# Reshaping a nanobody against a DUF192 protein

Our target is a DUF192 domain-containing protein from Pseudomonadota.

Target sequence: MTRAGRFGALALAVLWGTASAAASDARLPLRIGPHAFQVELAATPQQRQRGLMGRTHLAADGGMLFVFEQPGRHCFWMHDTPLPLSIAFIDSAGRIASLADMQPRTETPHCPSADVRYALEVRQGEFQRRGITARMQVGGLPQ

Starting nanobody: DVQLQASGGGSVQAGGSLRLSCVASQNIESFFYMGWYRQVPGSQRERVALILEDAPYYAGSVEGRFTISRDNAKNSIYLQMNNLKPEDSAVYYCRASGTGSYWGQGTQVTVSS

In silico complex, binder last:
């Protein structure tokens, strides 16, 4: 279980939160070896739960970085997610623990092979095209 | 191993209500999601409702009539079933899913016309 109800500040952040729509356009640069990505950030429970649901387009160097408060076996699913995605599960040291391709619009859990603090979702196939594999280091991760 | 114990089934007339409970033998925060499935004889189990943290997800046939909830302190999930129809008659199973998948024993719900 990755999150418990941290919604106590809901009224303040969410109700002002079409500024948060502008924050969803903010990109975080990440690097994996020679490869650069410009990703959206999902750091709050609400952002992580929404993920890329409903999205039909994502740039080849785009994606979403999920950030968890605590390391754990954080599982993912493709509920209401029409875009085929690949996921890299990233441990607290910034190393990729495992990767998976995820079938659109499925509730099959995809769980990391070890405790992770981050997960990076990209268009399906982009890790493979770039030769990105387990044990590679991800730079630019927020602390 | 994980054990899930479902209860609360029974017989009601159409339009009635029932509440199902499922108690887990371990901390339910360790699962990715929990939920309820149902099965009529001769069919595959079908999803009724899932809960991922506090977010519920319903099959279309029950949306607006059923409510899933959870109580982490009691290691339990619940299914409040309102405005029951004969089509809701089935054996209801509790499920916990994540790195593994676990099922409870079923509880029978029978809705008469």
């Amino acid at each position: 279980m990755t999150r418990a109800g941290r919604f106590g500040a809901l009224a303040l952040a969410v109700l002002w939160g079409t500024a948060s729509a502008a924050a969803s356009d903010a990109r975080l640069p990440l690097r994996i070896g020679p490869h650069a990505f410009q990703v959206e950030l999902a750091a709050t429970p609400q952002q992580r739960q929404r993920g890329l649901m409903g999205r039909t387009h994502l740039a080849a160097d785009g994606g979403m970085l999920f950030v968890f408060e605590q390391p754990g076996r954080h599982c993912f699913w493709m509920h209401d997610t029409p875009l085929p995605l690949s996921i890299a599960f990233i441990d607290s040291a910034g190393r990729i623990a495992s990767l998976a391709d995820m079938q659109p619009r499925t509730e099959t859990p995809h769980c990391p092979s070890a405790d992770v603090r981050y997960a990076l979702e990209v268009r399906q196939g982009e890790f493979q095209r770039r030769g990105i594999t387990a044990r590679m280091q991800v730079g630019g991760l927020p602390q | 191993d994980v054990q899930l114990q479902a209860s609360g089934g029974g017989s009601v007339q159409a339009g009635g209500s029932l509440r199902l409970s499922c108690v887990a033998s371990q901390n339910i925060e360790s699962f990715f999601y929990m939920g309820w499935y149902r099965q009529v004889p001769g069919s595959q189990r079908e999803r009724v409702a899932l809960i991922l943290e506090d977010a519920p997800y319903y099959a279309g046939s029950v949306e607006g009539r059923f409510t899933i909830s959870r109580d982490n302190a009691k290691n339990s999930i619940y299914l409040q079933m309102n405005n029951l129809k004969p089509e809701d008659s089935a054996v209801y199973y509790c499920r916990a899913s994540g790195t593994g998948s676990y099922w409870g024993q079923g509880t029978q719900v029978t809705v008469s016309s």

Every structure here, and every effect of a sequence change, is computed rather than measured.

## The three binding loops

We begin with L50F/E53S, both in the binder's CDR2 loop. L50 rests against the target's E107, while E53 has no lasting partner. The predicted effect is a large impairment, so the starting design remains our template, the best design so far. The variant cannot be placed reliably on the target, which leaves no new contacts to read. Phenylalanine may be too bulky beside E107, but either swap could be responsible.

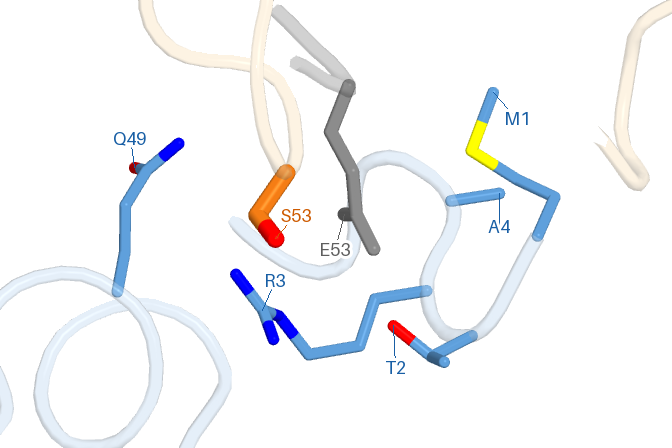
E53S is overlaid on the template's pose, with the old side chain gray, the new one orange, and target residues, including R3 and Q49, blue. In every panel, a dashed line is a polar contact in that particular model; the description keeps to bonds found in a majority of the models.

Next, E29F/A55E/T99Y changes each loop. E29 in CDR1 has no stable contact, A55 in CDR2 grazes target Q49, and T99 in CDR3 leans on target C111. With these swaps, the binder likely ranks far below the template. No dependable binding geometry emerges. Adding two rings and relocating a negative charge changes a lot at once, so we cannot blame any one swap.

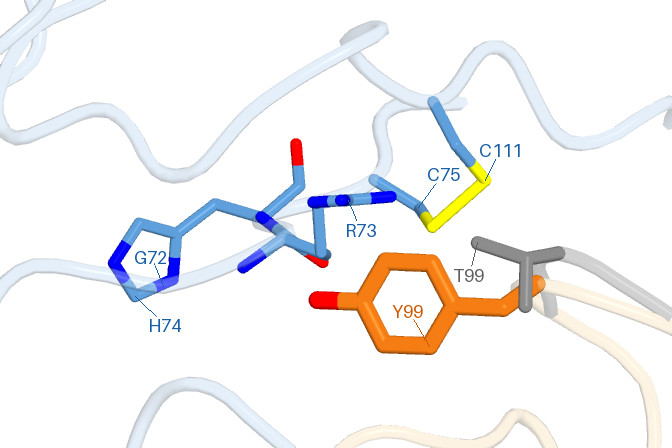
T99Y is overlaid on the template's pose near target R73, C75 and C111.

Now consider F32P/S97R. F32 in CDR1 nestles among target C75, F76, W77 and P109, and S97 in CDR3 just brushes P109. As a result of these swaps, predicted affinity falls steeply. The binder's placement becomes uncertain. Proline removes a broad aromatic surface and constrains the backbone, which is a plausible cause, though the long arginine may also be hard to accommodate.

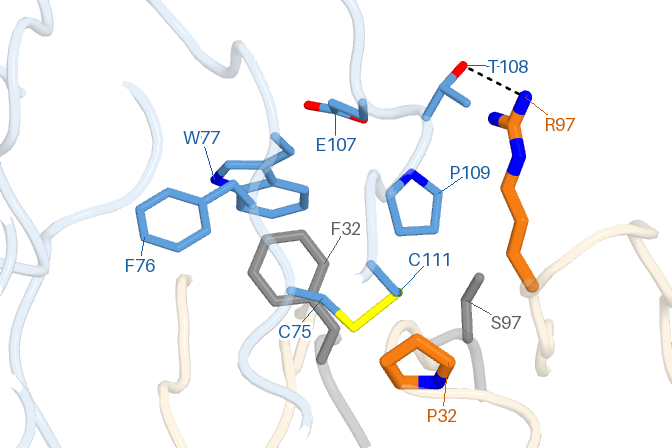
F32P/S97R is shown with target residues including C75, F76, W77 and P109.

Back in CDR2, we try L52I/E53P. L52 lies against target W77, and E53, you recall, has no regular partner. The verdict is a probable impairment, and a large one. There is no trustworthy complex to inspect. Isoleucine branches close to the backbone and proline restricts it, so together they may distort the loop.

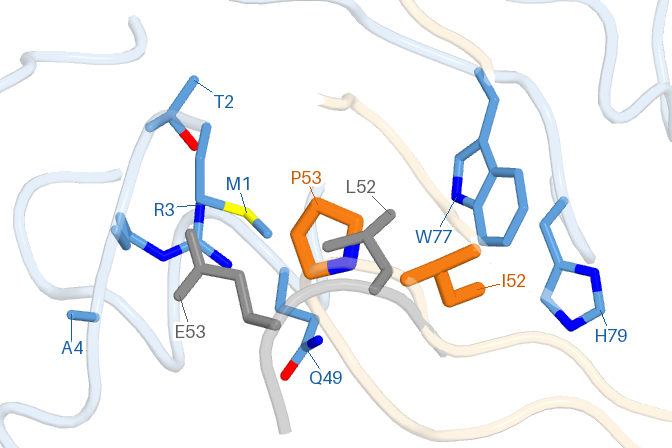
L52I/E53P is overlaid on the template's pose near target R3, Q49, W77 and H79.

E29I/F32V/G98F alters the unengaged E29, the F32 ring beside target W77, and G98, which skims target C75, P109 and C111. This variant is expected to rank far below the template. It finds no convincing position on the target. Valine probably cannot cover what phenylalanine did, and a ring in place of glycine may crowd the same patch.

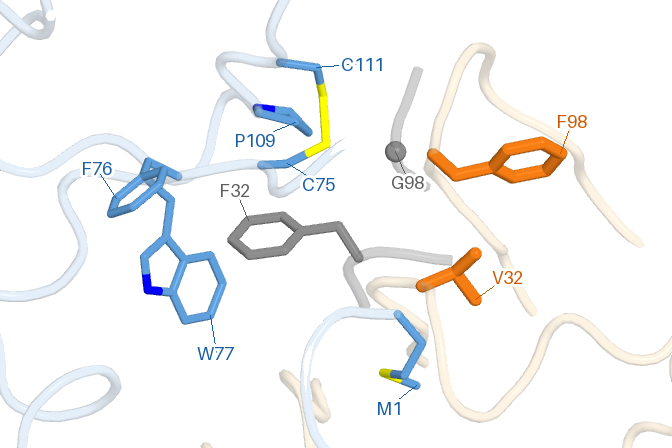
F32V and G98F are overlaid on the template's pose near target C75, F76, W77, P109 and C111.

What about E29L/E53G? Neither glutamate holds a steady contact with the target. With both replaced, computed affinity drops sharply. The pose is again unresolved, and the starting contacts do not explain why. Glycine may loosen CDR2, or the lost negative charge may matter.

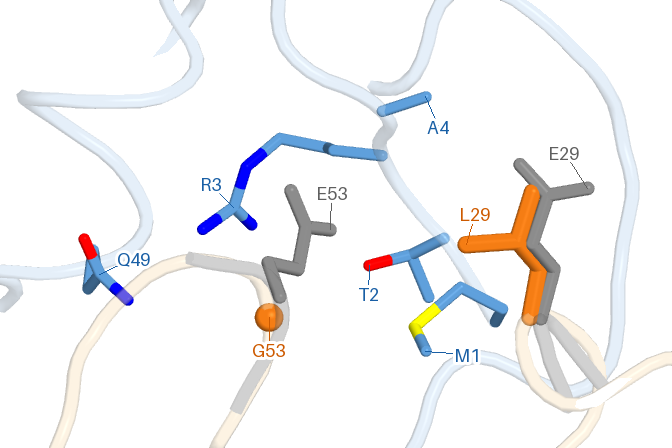
E29L/E53G is overlaid on the template's pose with target residues including R3 and Q49.

F32S/Y33T replaces neighboring rings in CDR1. Both touch target W77 and P109; F32 also reaches C75 and F76, and Y33 hydrogen-bonds to the backbone of target E107. We get a severe predicted impairment. No clear pose remains, probably because two small polar side chains cannot supply the surface or reach of two rings.

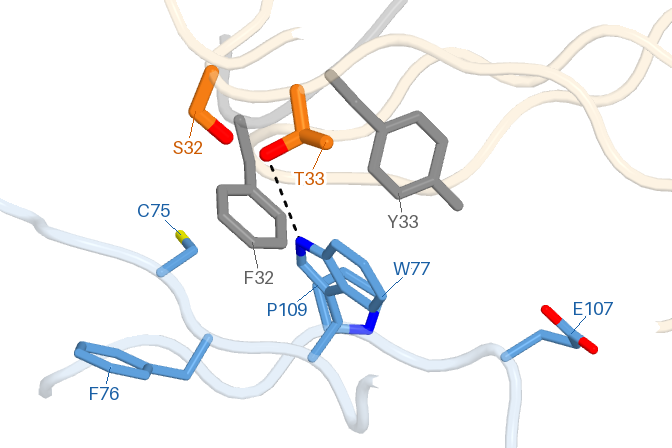
F32S/Y33T is shown with target C75, F76, W77, E107 and P109.

## CDR2 and CDR3, facing target Q49 and C111

Still working from the starting design, we come to L52N/A55L. L52 sits on target W77, and A55 only just reaches target Q49. With this pair, the binder likely ranks alongside the template, which we keep. N52 retains the W77 contact and hydrogen-bonds to Q49, while L55 settles against Q49. Perhaps the cost of stripping water from polar groups offsets these additions. Extra contacts need not make a better design.

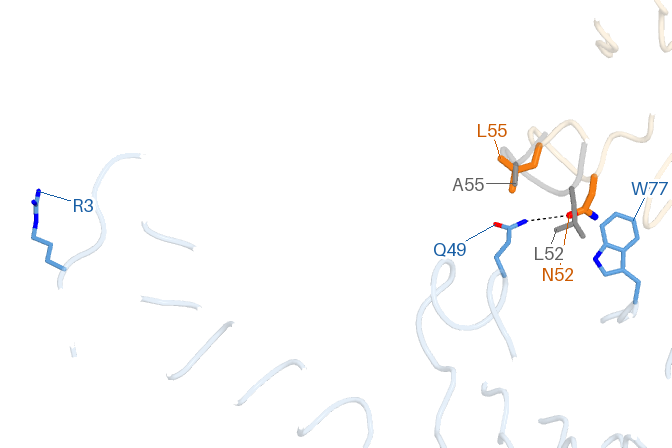
L52N/A55L is shown with target R3, Q49 and W77.

L52T/S97A changes the same leucine on target W77, along with the serine at the edge of target P109. Predicted affinity increases, and this variant becomes the template.

T52 still touches W77, and A97 now sits properly against P109, a reasonable match between a methyl group and a nonpolar ring. The whole pose also shifts, and the binder's framework residue R47 gains a salt bridge to target E107. The benefit may therefore come partly from a residue that was never changed. We cannot separate the two swaps' contributions.

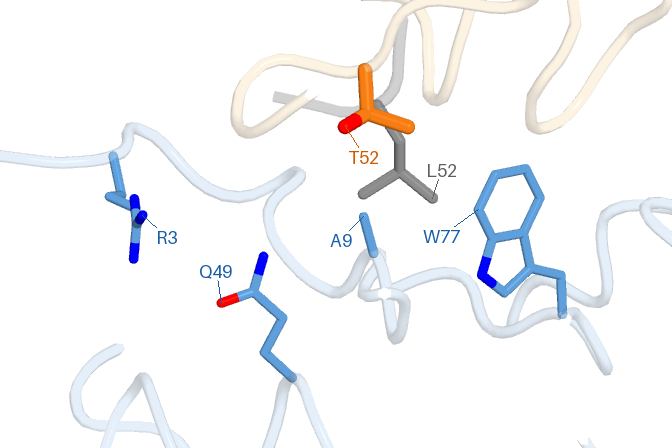
L52T is shown with target R3, A9, Q49 and W77.

On that template comes E53N/A55V/T99V. In the shifted pose, E53 forms a salt bridge with target R3, A55 has no consistent contact, and T99 meets target C111. The result is a probable improvement, and all three swaps carry forward.

N53 gives up the salt bridge and hydrogen-bonds to target Q49, and V55 lies against that same glutamine. V99 keeps C111 and adds target R73. Amides make good partners for one another, and valine offers threonine's shape without a hydroxyl to satisfy, so the gain could come from either loop or both.

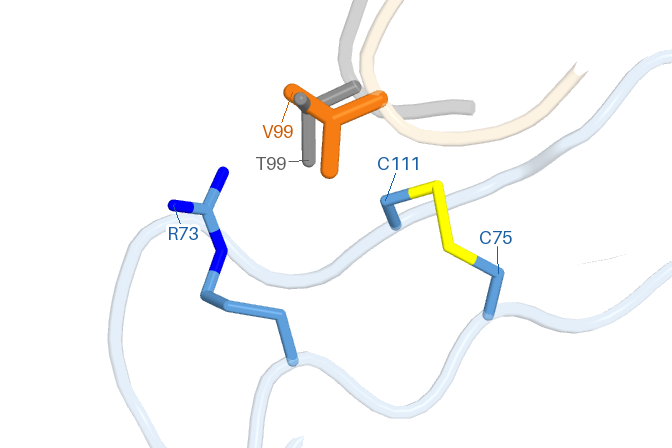
T99V is shown with target R73, C75 and C111.

T52R/V99Y enlarges two side chains: T52, on target W77, and V99, on target R73 and C111. The binder now likely ranks above the template, and takes its place.

R52 preserves the W77 contact and adds hydrogen bonds with target Q49, involving the backbone of each residue. Y99 spreads across target R73, C75, C111 and P112 and hydrogen-bonds to the P112 backbone. Longer reach plausibly helps at both sites. Notice that Y99 also appeared in E29F/A55E/T99Y, which fared badly. Its companion swaps or the earlier template may account for the difference.

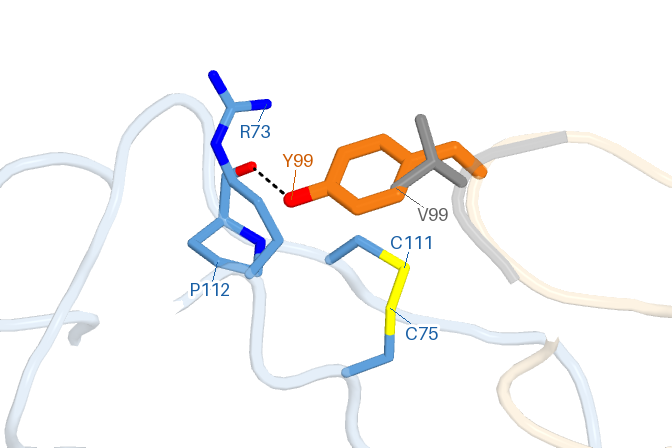
V99Y is shown with target R73, C75, C111 and P112.

## CDR1 and CDR2, around target W77

We turn to Y33T/V55H. In the current template, Y33 touches target W77 and E107 and bonds to the E107 backbone, while V55 rests on target Q49. As a result of these swaps, modelled affinity decreases greatly. T33 keeps only W77, and H55 hardly meets Q49. Elsewhere, binder R52 loses its hydrogen bonds to Q49, and binder Y57 comes away from target M53. These losses suggest that the swaps unsettle the seating of CDR2.

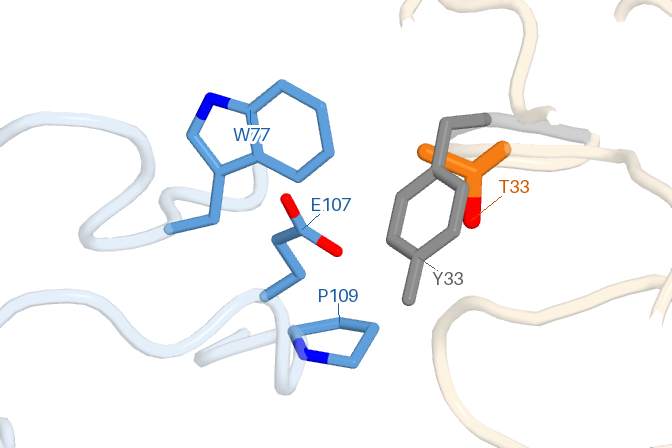
Y33T is shown with target W77, E107 and P109.

Y33F/N53L removes the hydroxyl from the tyrosine that bonds to target E107, and the amide that bonds to target Q49. The prediction is a large impairment. F33 lies against target W77 and P109 without the E107 bond, and L53 merely brushes Q49. Binder R52 loses its Q49 hydrogen bonds, and V55 loses its contact there too. Similar shapes seem insufficient without the polar groups, although we cannot say which loss matters more.

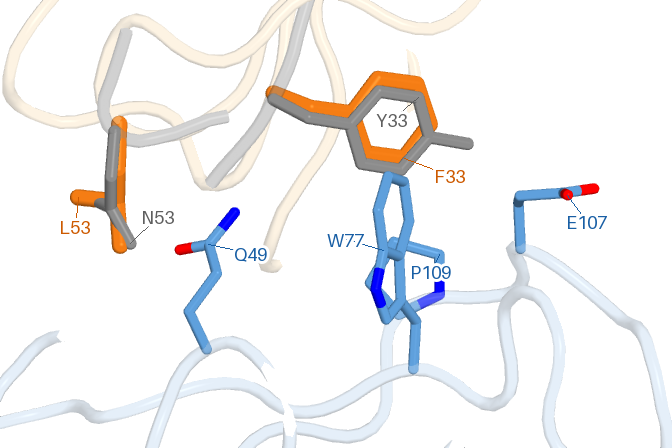
Y33F/N53L is shown with target Q49, W77, E107 and P109.

Y33R/V55I/Y57N revisits Y33, on target W77 and E107, and V55, on target Q49. It also changes Y57, which hydrogen-bonds to Q49 and covers target M53, W77 and H79. This variant likely ranks far below the template. Its position on the target cannot be pinned down. Removing two rings from around W77 is a plausible cause, though the isoleucine may contribute.

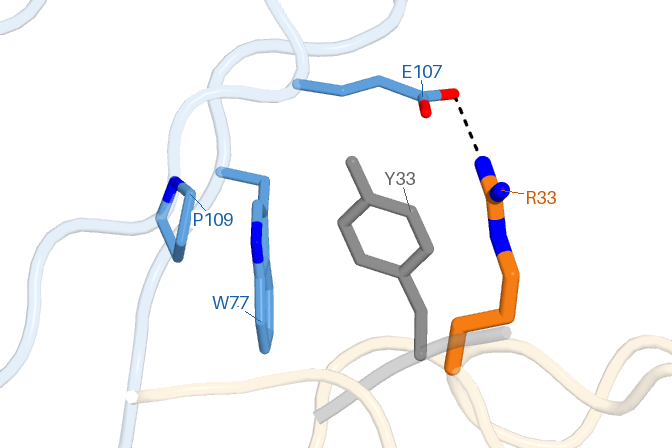
Y33R is shown with target W77, E107 and P109.

Now take F31I/R52K. F31 in CDR1 has no persistent target contact, while R52 bonds to target Q49 and touches W77. Predicted affinity roughly holds, and the template stays. I31 remains unengaged, and K52 still touches W77 and hydrogen-bonds to Q49. Lysine, also long and positively charged, appears able to do much of arginine's job.

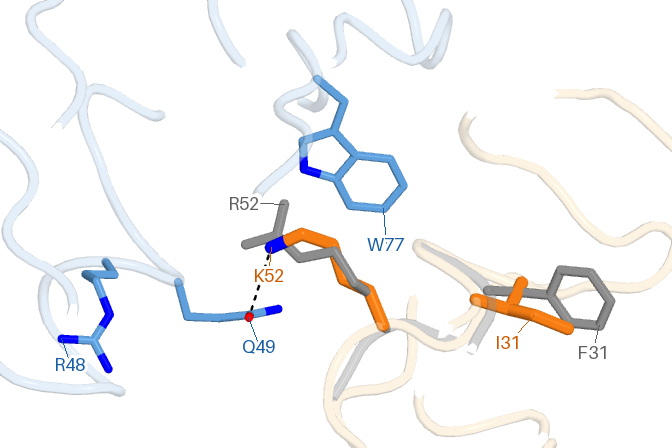
F31I/R52K is shown with target R48, Q49 and W77.

## The interface as a whole

The best design is the template reached with T52R/V99Y. Relative to the start, it carries L52R/E53N/A55V/S97A/T99Y. It is predicted to bind far better, and its interface is modelled with confidence.

Final nanobody: DVQLQASGGGSVQAGGSLRLSCVASQNIESFFYMGWYRQVPGSQRERVALIRNDVPYYAGSVEGRFTISRDNAKNSIYLQMNNLKPEDSAVYYCRAAGYGSYWGQGTQVTVSS

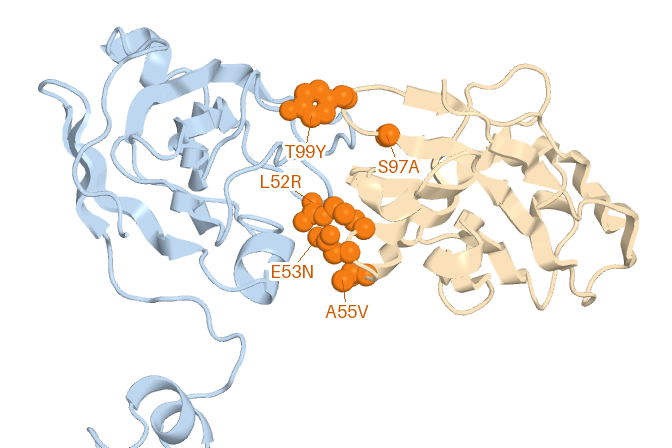
The final complex is shown with the target pale blue, the binder pale orange, and side chains that differ from the start as orange spheres.

So what does this target want? The predictions favor aromatic side chains around its W77, supplied by binder F32, Y33 and Y57, with the tyrosines also making hydrogen bonds. Target E107 is met by binder Y33, the nonpolar L50 and the positive R47.

Around target Q49, they favor a CDR2 with a long positive residue at 52, an amide at 53 and a compact nonpolar residue at 55. In CDR3, they favor a small alanine at 97 and, in this setting, a tyrosine at 99 reaching target C111 and P112.

They argue against shrinking the central rings, removing the hydrogen-bonding groups at binder positions 33 and 53 together, and putting proline at 32 or proline or glycine at 53. Every variant combines swaps, so these preferences are best supported in the combinations we have seen.